# Side-chain swaps in a minibinder against a YbjN domain-containing protein

The target was a YbjN domain-containing protein from a Cyclobacteriaceae bacterium.

Target sequence: MKVVEIVKAYAESIEAKYSSYDETKAAVIVPIGQHRHQTVLAELRNINGVPYISLTSKISNKEAIKDKDIYERQKNLLFGKLVIEKDYLEIRAYLENTMSHDLIKEVFNEIAAFADIYEKKYTGKDIF

Starting minibinder: SLERAREFQDKLYEIEDGDFDGFKKLAKEYGVSTSLVEKYKKAVEDEEDDEVINIALFHIFVNAAVLELLKNN

Predicted structure:
């Protein structure tokens, strides 16, 4: 299954725009409300011969948050994990590549909603 | 329910690394397929002893199991 098919299914269900970068990468621009949006990147990756889907959304530069806040914000997430990758704080979830479109919607919704909430909290902006 | 899903997840994190029988017992208790545990077990047993990789494999398993629980209600 190509990752764009998963992103397309979700994007169409919420009437959102999406784009494909290649066979392994696609993104959806999730409308949050009040003219805010949040981008979620889906990637097909492989770890130790195990294919999986990574859903990621950026929150802020890593300097905007303290370690204590990471722990407290982590408690609100069921599927996602707060990670610092390079210079950014992100929410990332690891999913089976065979996950049904209906089930994966729950993960997309969590990642988009909380990434937006935390971006607004830490930056006051709508960049990502 | 989300409350039952969080309870299940919390208990999954309490089980010791490599206790696949414990994972199967918990999955059965919550009505989740033990085939997910076998898939996770096989991925870990492919002889790559890297902590970062094992953590990622565990998260893939946990998310799959929790999503199945939510589907089953």
């Amino acid at each position: 299954m190509k990752v764009v098919e998963i992103v397309k299914a979700y994007a169409e269900s919420i009437e959102a725009k999406y784009s494909s970068y290649d066979e392994t990468k696609a993104a959806v621009i999730v409308p949050i409300g009040q003219h805010r949006h949040q981008t979620v990147l889906a990637e097909l990756r492989n770890i130790n011969g195990v294919p999986y889907i990574s859903l990621t959304s950026k929150i802020s530069n890593k300097e905007a948050i303290k370690d204590k806040d990471i722990y407290e914000r982590q408690k609100n997430l069921l599927f996602g994990k707060l990670v610092i990758e390079k210079d950014y704080l992100e929410i990332r979830a690891y999913l089976e590549n065979t996950m049904s479109h209906d089930l994966i919607k729950e993960v997309f919704n969590e990642i988009a909603a909380f990434a937006d909430i935390y971006e607004k909290k830490y930056t006051g902006k709508d960049i990502f | 329910s989300l409350e039952r899903a969080r309870e299940f997840q919390d208990k999954l994190y309490e089980i010791e690394d490599g206790d696949f029988d414990g994972f199967k017992k918990l999955a059965k208790e919550y009505g989740v397929s033990t085939s997910l545990v076998e898939k996770y077990k096989k991925a870990v047993e492919d002889e790559e002893d890297d902590e970062v990789i094992n953590i990622a494999l565990f998260h893939i398993f946990v998310n799959a199991a929790v999503l199945e629980l939510l589907k089953n209600n």

All structures and effects on binding described here were computed, and none has been tested by experiment.

## 1. Leu70 to Ala

Once binder Leu70 was swapped to Ala, the predicted interaction was badly undermined relative to the starting design, the first incumbent. On helix 4, the leucine had only grazed target Leu78 and Phe79, yet the variant had no reliable docked position. Its bulk may have helped enclose that hydrophobic patch.

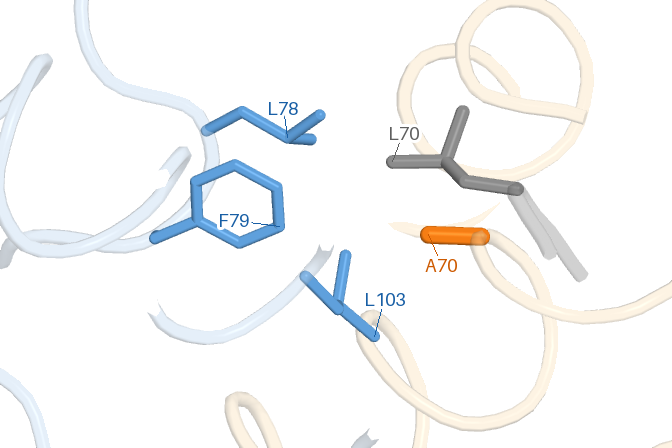
Binder Leu70 to Ala, with the old side chain gray, the new one orange, and target Leu78, Phe79 and Leu103 blue. Only one of the repeated predictions is pictured each time, with dashes for its possible hydrogen bonds; the discussion ignores those that don't recur across predictions.

## 2. Glu48 to Asp

As for binder Glu48 to Asp, predicted binding was about the same, and the incumbent stayed. This loop residue had no consistent partner, and Asp, shorter but equally charged, merely brushed target Asn48. Elsewhere, binder Arg6 lost its hydrogen bond to target Asn76 and binder Leu57 left target Val50, at no evident cost.

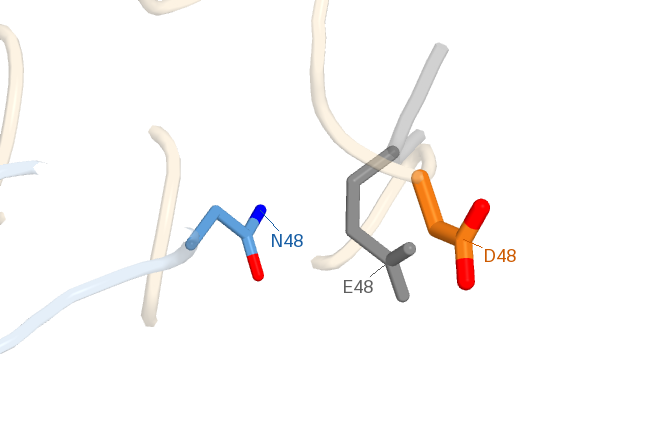
Binder Glu48 to Asp, with target Asn48.

## 3. Leu57 to Gln

The Leu57 to Gln variant was predicted to bind far more weakly than the incumbent. The binder's helix 4 leucine had rested against target Val50, and with Gln the docking became uncertain. A polar amide may suit this greasy spot poorly, since losing the Val50 contact had been harmless in variant 2.

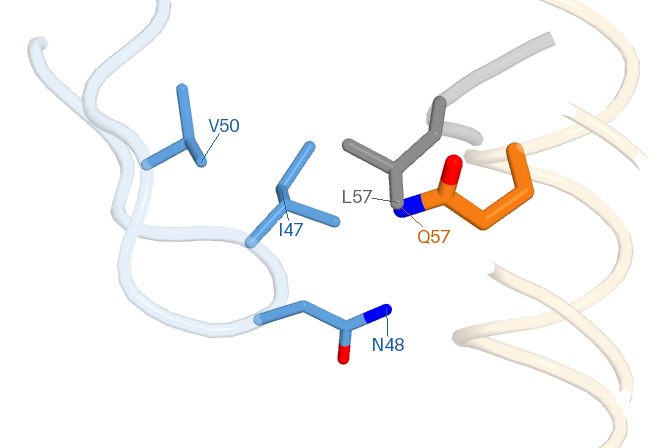
Binder Leu57 to Gln, with target Ile47, Asn48 and Val50.

## 4. Leu67 to Ile

With binder Leu67 swapped to Ile, the modeled interaction was weakened and no dependable pose emerged. The leucine had nestled among target Phe79, Met99, Leu103 and Val107. Ile is equally large but branches next to the backbone, suggesting that shape mattered here as well as hydrophobicity.

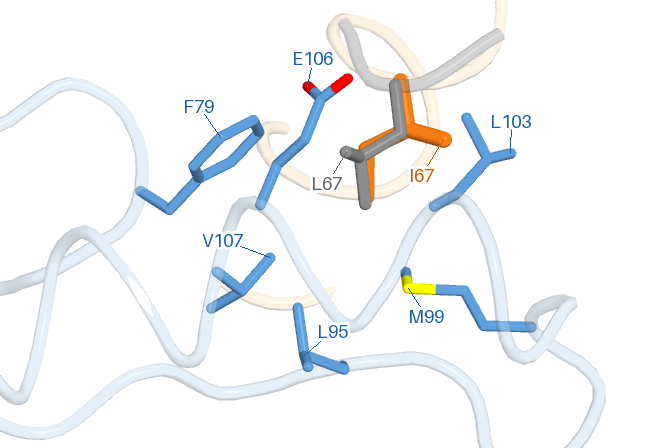
Binder Leu67 to Ile, with target Phe79, Met99, Leu103, Val107 and neighbors.

## 5. Lys71 to Arg

For binder Lys71 to Arg, the prediction was much looser binding. The lysine, near the end of helix 4, had lain against target Leu103, whereas the variant could not be placed with confidence. The charge was unchanged, so the bulkier guanidinium group may have fitted badly.

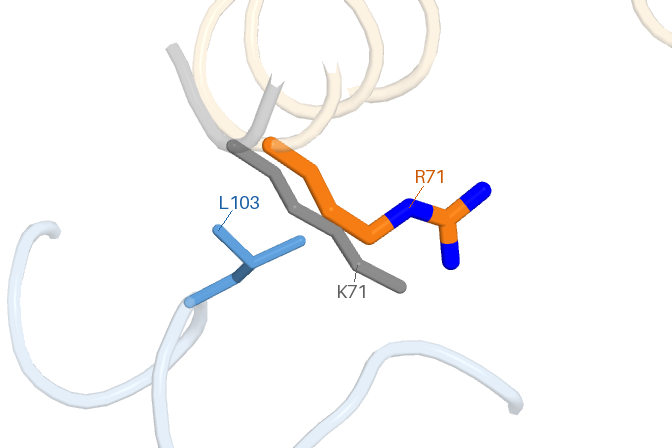
Binder Lys71 to Arg, with target Leu103.

## 6. Ile53 to Phe

Against the incumbent, the Ile53 to Phe variant bound more tightly in the prediction and took its place. Both side chains, in the binder loop before helix 4, touched target Ile47, while binder Leu57 lost its contact with target Val50. The ring may have covered Ile47 better, though the contacts alone did not explain the gain.

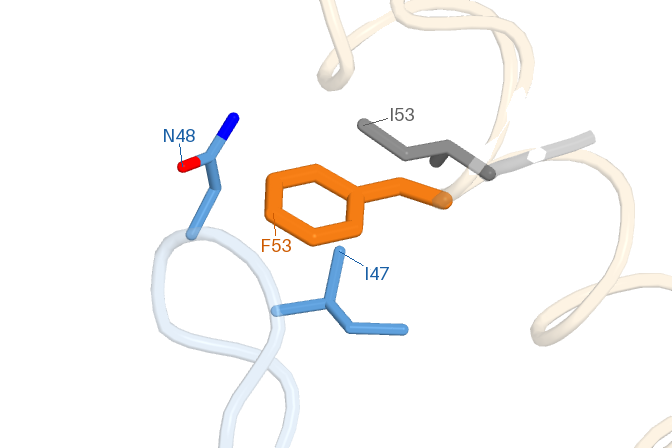
Binder Ile53 to Phe, with target Ile47 and Asn48.

## 7. Leu2 to Ala

Once binder Leu2 became Ala, the predicted interaction was weaker than that of the Phe53 incumbent. At the start of helix 1, the leucine had skimmed target Leu78, and alanine made no lasting contact. Even this marginal hydrophobic cover seemed useful.

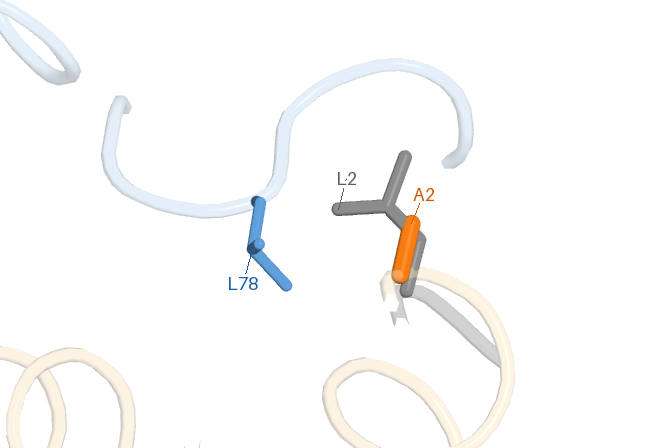
Binder Leu2 to Ala, with target Leu78.

## 8. Ala56 to Glu

Regarding binder Ala56 to Glu, computed binding roughly matched the incumbent's, and the swap was not kept. The longer helix 4 side chain retained alanine's contact with target Tyr94 and also reached target Ile47. However, binder Phe53 left Ile47, and binder His59 lost target Ala93 and its hydrogen bond to the target Phe79 backbone. Gains and losses may have canceled.

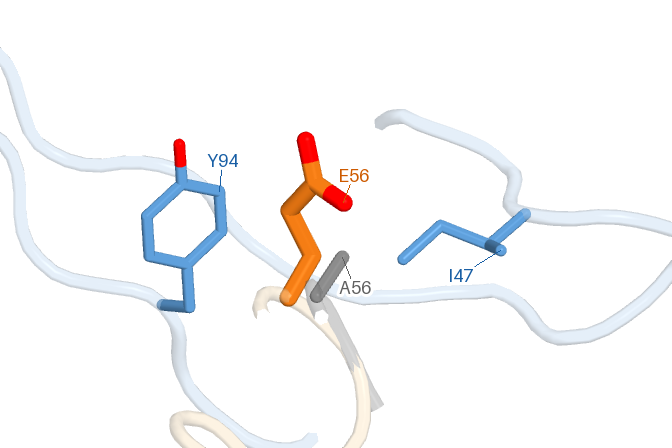
Binder Ala56 to Glu, with target Ile47 and Tyr94.

## 9. Gln9 to Met

The Gln9 to Met variant fell far behind the incumbent in predicted binding and had no trustworthy pose. From binder helix 1, the glutamine had both leaned on target Leu78 and hydrogen-bonded to its backbone. Met has similar reach but cannot donate that bond, a likely reason for the loss.

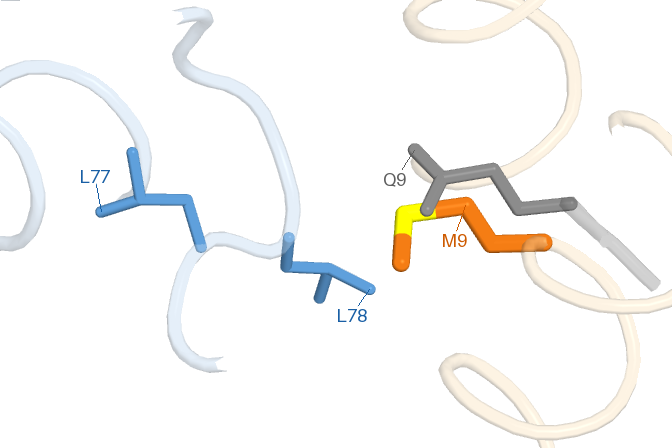
Binder Gln9 to Met, with target Leu77 and Leu78.

## 10. Gln9 to Asn, Leu57 to Phe, Leu67 to Thr

With binder Gln9 swapped to Asn, Leu57 to Phe and Leu67 to Thr, the predicted interaction was severely weakened. Asn9 bonded to the backbone of target Leu77 instead of Leu78, and Phe57 added target Asn48 to the leucine's contact with target Ile47. Thr67 touched target Glu96 in place of the hydrophobic Phe79, Met99 and Val107.

The binder shifted, and its Lys39 lost a salt bridge to target Glu96. Vacating the hydrophobic pocket was a plausible cause, but the swaps could not be separated.

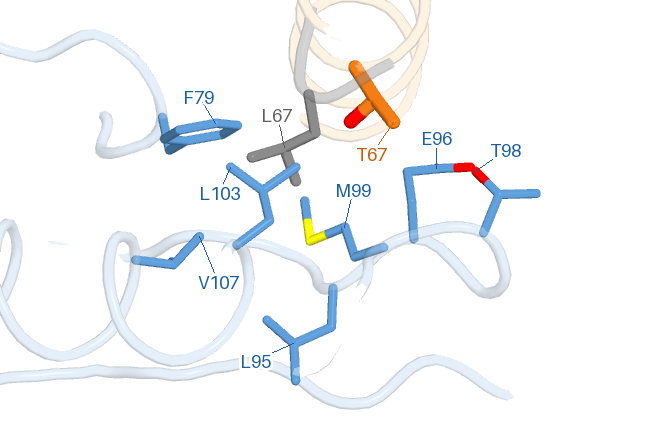
Binder Leu67 to Thr, with target Phe79, Glu96, Met99, Val107 and neighbors.

## 11. Ile60 to Thr

As for binder Ile60 to Thr, much looser binding was expected, and the docking was unreliable. From helix 4, the isoleucine had pressed against target Tyr52, Tyr94, Leu95 and Glu96. The smaller, polar threonine probably filled this largely aromatic site poorly.

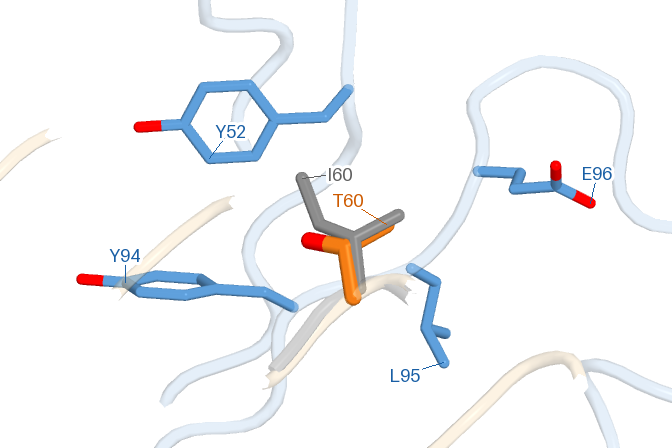
Binder Ile60 to Thr, overlaid on the earlier design's pose, with target Tyr52, Tyr94, Leu95 and Glu96.

## 12. Lys39 to Arg, Leu57 to Val, Leu67 to Pro

The variant combining binder Lys39 to Arg, Leu57 to Val and Leu67 to Pro was predicted to bind far more weakly than the incumbent. The original residues had met target Glu96, Ile47 and the Phe79 pocket, respectively, but no convincing pose remained. Proline may have disrupted helix 4, although no swap was isolated.

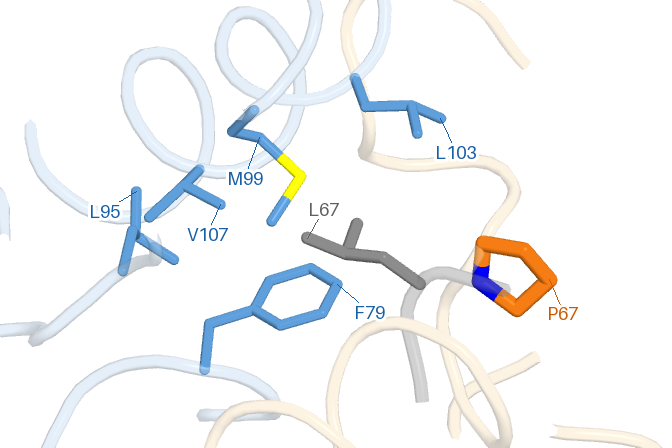
Binder Leu67 to Pro, overlaid on the earlier design's pose, with target Phe79, Leu95, Met99, Leu103 and Val107.

## 13. Glu47 to Gln, His59 to Met, Ile60 to Tyr

Once binder Glu47 became Gln, His59 became Met and Ile60 became Tyr, the modeled interaction deteriorated sharply and the placement was uncertain. The loop residue Glu47 had hydrogen-bonded to target Asn48. His59 had bonded to the target Phe79 backbone while touching target Lys81, Ala93 and Tyr94. Met could not replace that bond, and Tyr may have crowded the isoleucine's site, but the individual effects were unresolved.

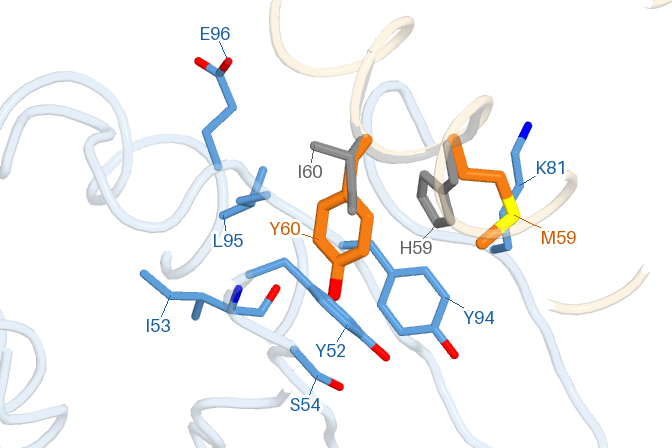
Binder His59 to Met and Ile60 to Tyr, overlaid on the earlier design's pose, with target Tyr52, Lys81, Tyr94, Glu96 and neighbors.

## 14. Ile60 to Met

For binder Ile60 to Met, predicted binding was looser than the incumbent's. Methionine still reached target Tyr52, Tyr94, Leu95 and Glu96, so the contacts did not explain the decline. Taken with the threonine variant, this suggested a preference for a compact, fairly rigid hydrophobe.

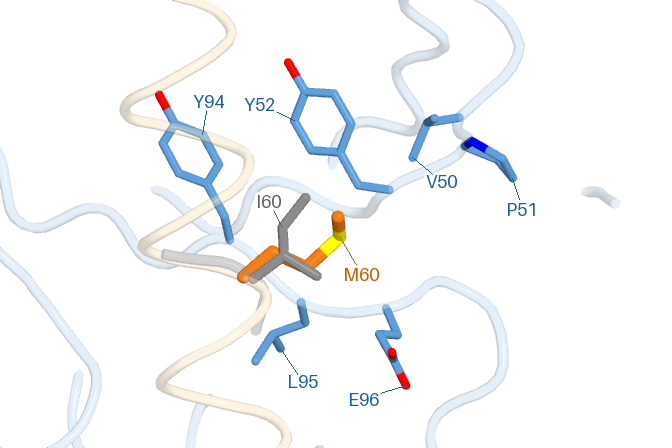
Binder Ile60 to Met, with target Tyr52, Tyr94, Leu95, Glu96 and neighbors.

## 15. Ala5 to Leu

Beside the incumbent, the Ala5 to Leu variant was a far weaker binder in the prediction, with no settled pose. The binder's helix 1 alanine had lightly touched target Leu78. There may have been too little room for anything as large as leucine.

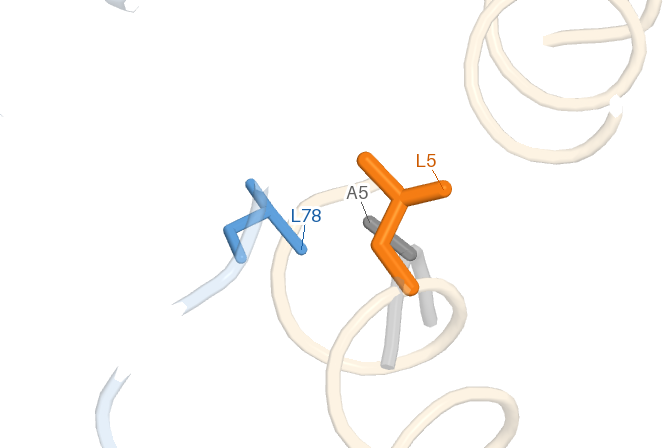
Binder Ala5 to Leu, with target Leu78.

## 16. Lys39 to Arg, Ala56 to Glu, Lys71 to Glu

With binder Lys39 swapped to Arg, Ala56 to Glu and Lys71 to Glu, the predicted interaction was greatly strengthened, and this variant became the incumbent. Arg39, on helix 3, preserved the salt bridge to target Glu96. Glu56 lay against target Ile47 and Tyr94, hydrogen-bonded to that tyrosine and formed a salt bridge with target Arg92. Glu71 traded contact with target Leu103 for hydrogen bonds to the backbone and side chain of target Ser100.

Elsewhere, binder Gln9 replaced binder Tyr13 in bonding to target Lys81, binder Phe61 reached target Val50, and binder Phe53 left target Ile47. The new polar contacts plausibly helped, but Glu56 alone had been neutral, and no single swap could be credited.

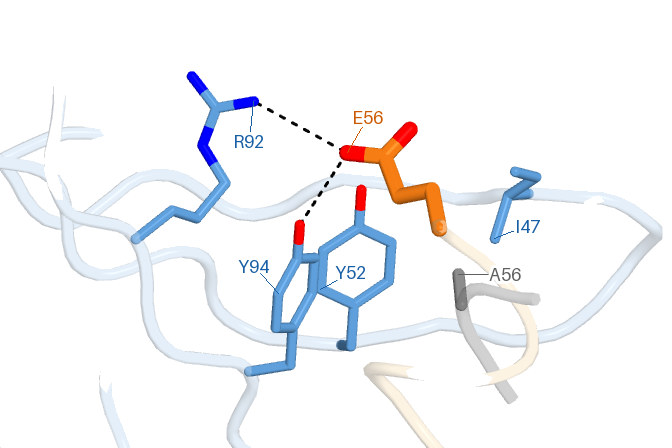
Binder Ala56 to Glu, with target Ile47, Tyr52, Arg92 and Tyr94.

## 17. Glu68 to Asp, Leu69 to Ile, Leu70 to Ala

Regarding binder Glu68 to Asp, Leu69 to Ile and Leu70 to Ala, predicted binding was far looser, and the incumbent stayed. Positions 68 and 69 had no persistent target partner before or after. Ala70 kept the leucine's contact with target Leu103 but lost Phe79, while binder Ala5 left target Leu78 and binder Tyr13 moved from target Lys81 to Gln74. Variant 1 made Ala70 the likeliest cause, though Asp and Ile are also poorer helix formers than the residues they replaced.

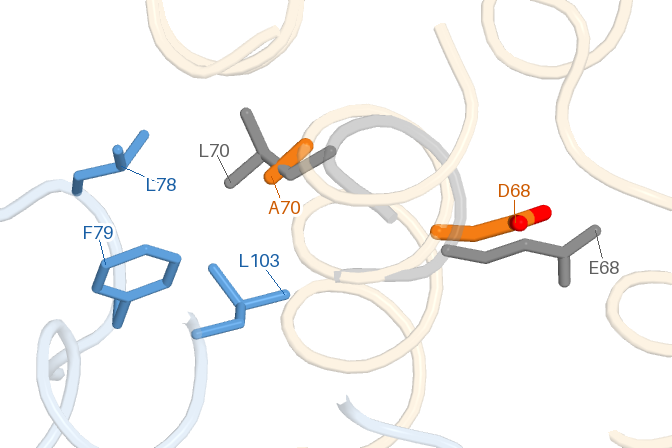
Binder Leu70 to Ala and Glu68 to Asp, with target Leu78, Phe79 and Leu103.

## The resulting design and the target's preferences

Variant 16 was the best overall, with a confidently modeled interface and far stronger predicted binding than the start. It carried Lys39 to Arg, Ile53 to Phe, Ala56 to Glu and Lys71 to Glu.

Final minibinder: SLERAREFQDKLYEIEDGDFDGFKKLAKEYGVSTSLVERYKKAVEDEEDDEVFNIELFHIFVNAAVLELLENN

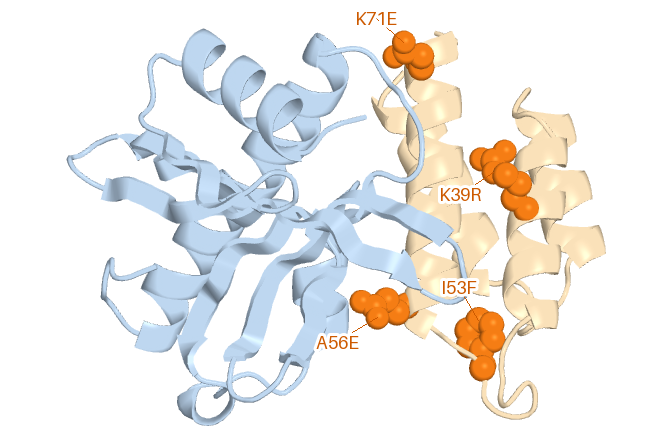
The final complex, with the target pale blue, the binder pale orange and the changed side chains as orange spheres.

The predictions favored a well-fitted hydrophobic face on binder helix 4: Ile60 against target Tyr52 and Tyr94, and Leu67 and Leu70 against target Phe79 and Leu103. Leu57 was also worth keeping. Around target Leu78, they favored binder Leu2, a small Ala5, and Gln9 with its backbone hydrogen bond. Binder Asn63 bonded to the target backbone at Phe79 and Tyr94 but was never varied.

Around this core, the models favored Phe53 and, as a set, binder Arg39 facing target Glu96, Glu56 facing target Arg92 and Tyr94, and Glu71 facing target Ser100. They argued against shrinking the binder's hydrophobic contacts or making them polar, against Leu at 5, Met at 9 and Arg at 71, and even against conservative swaps at 60 and 67.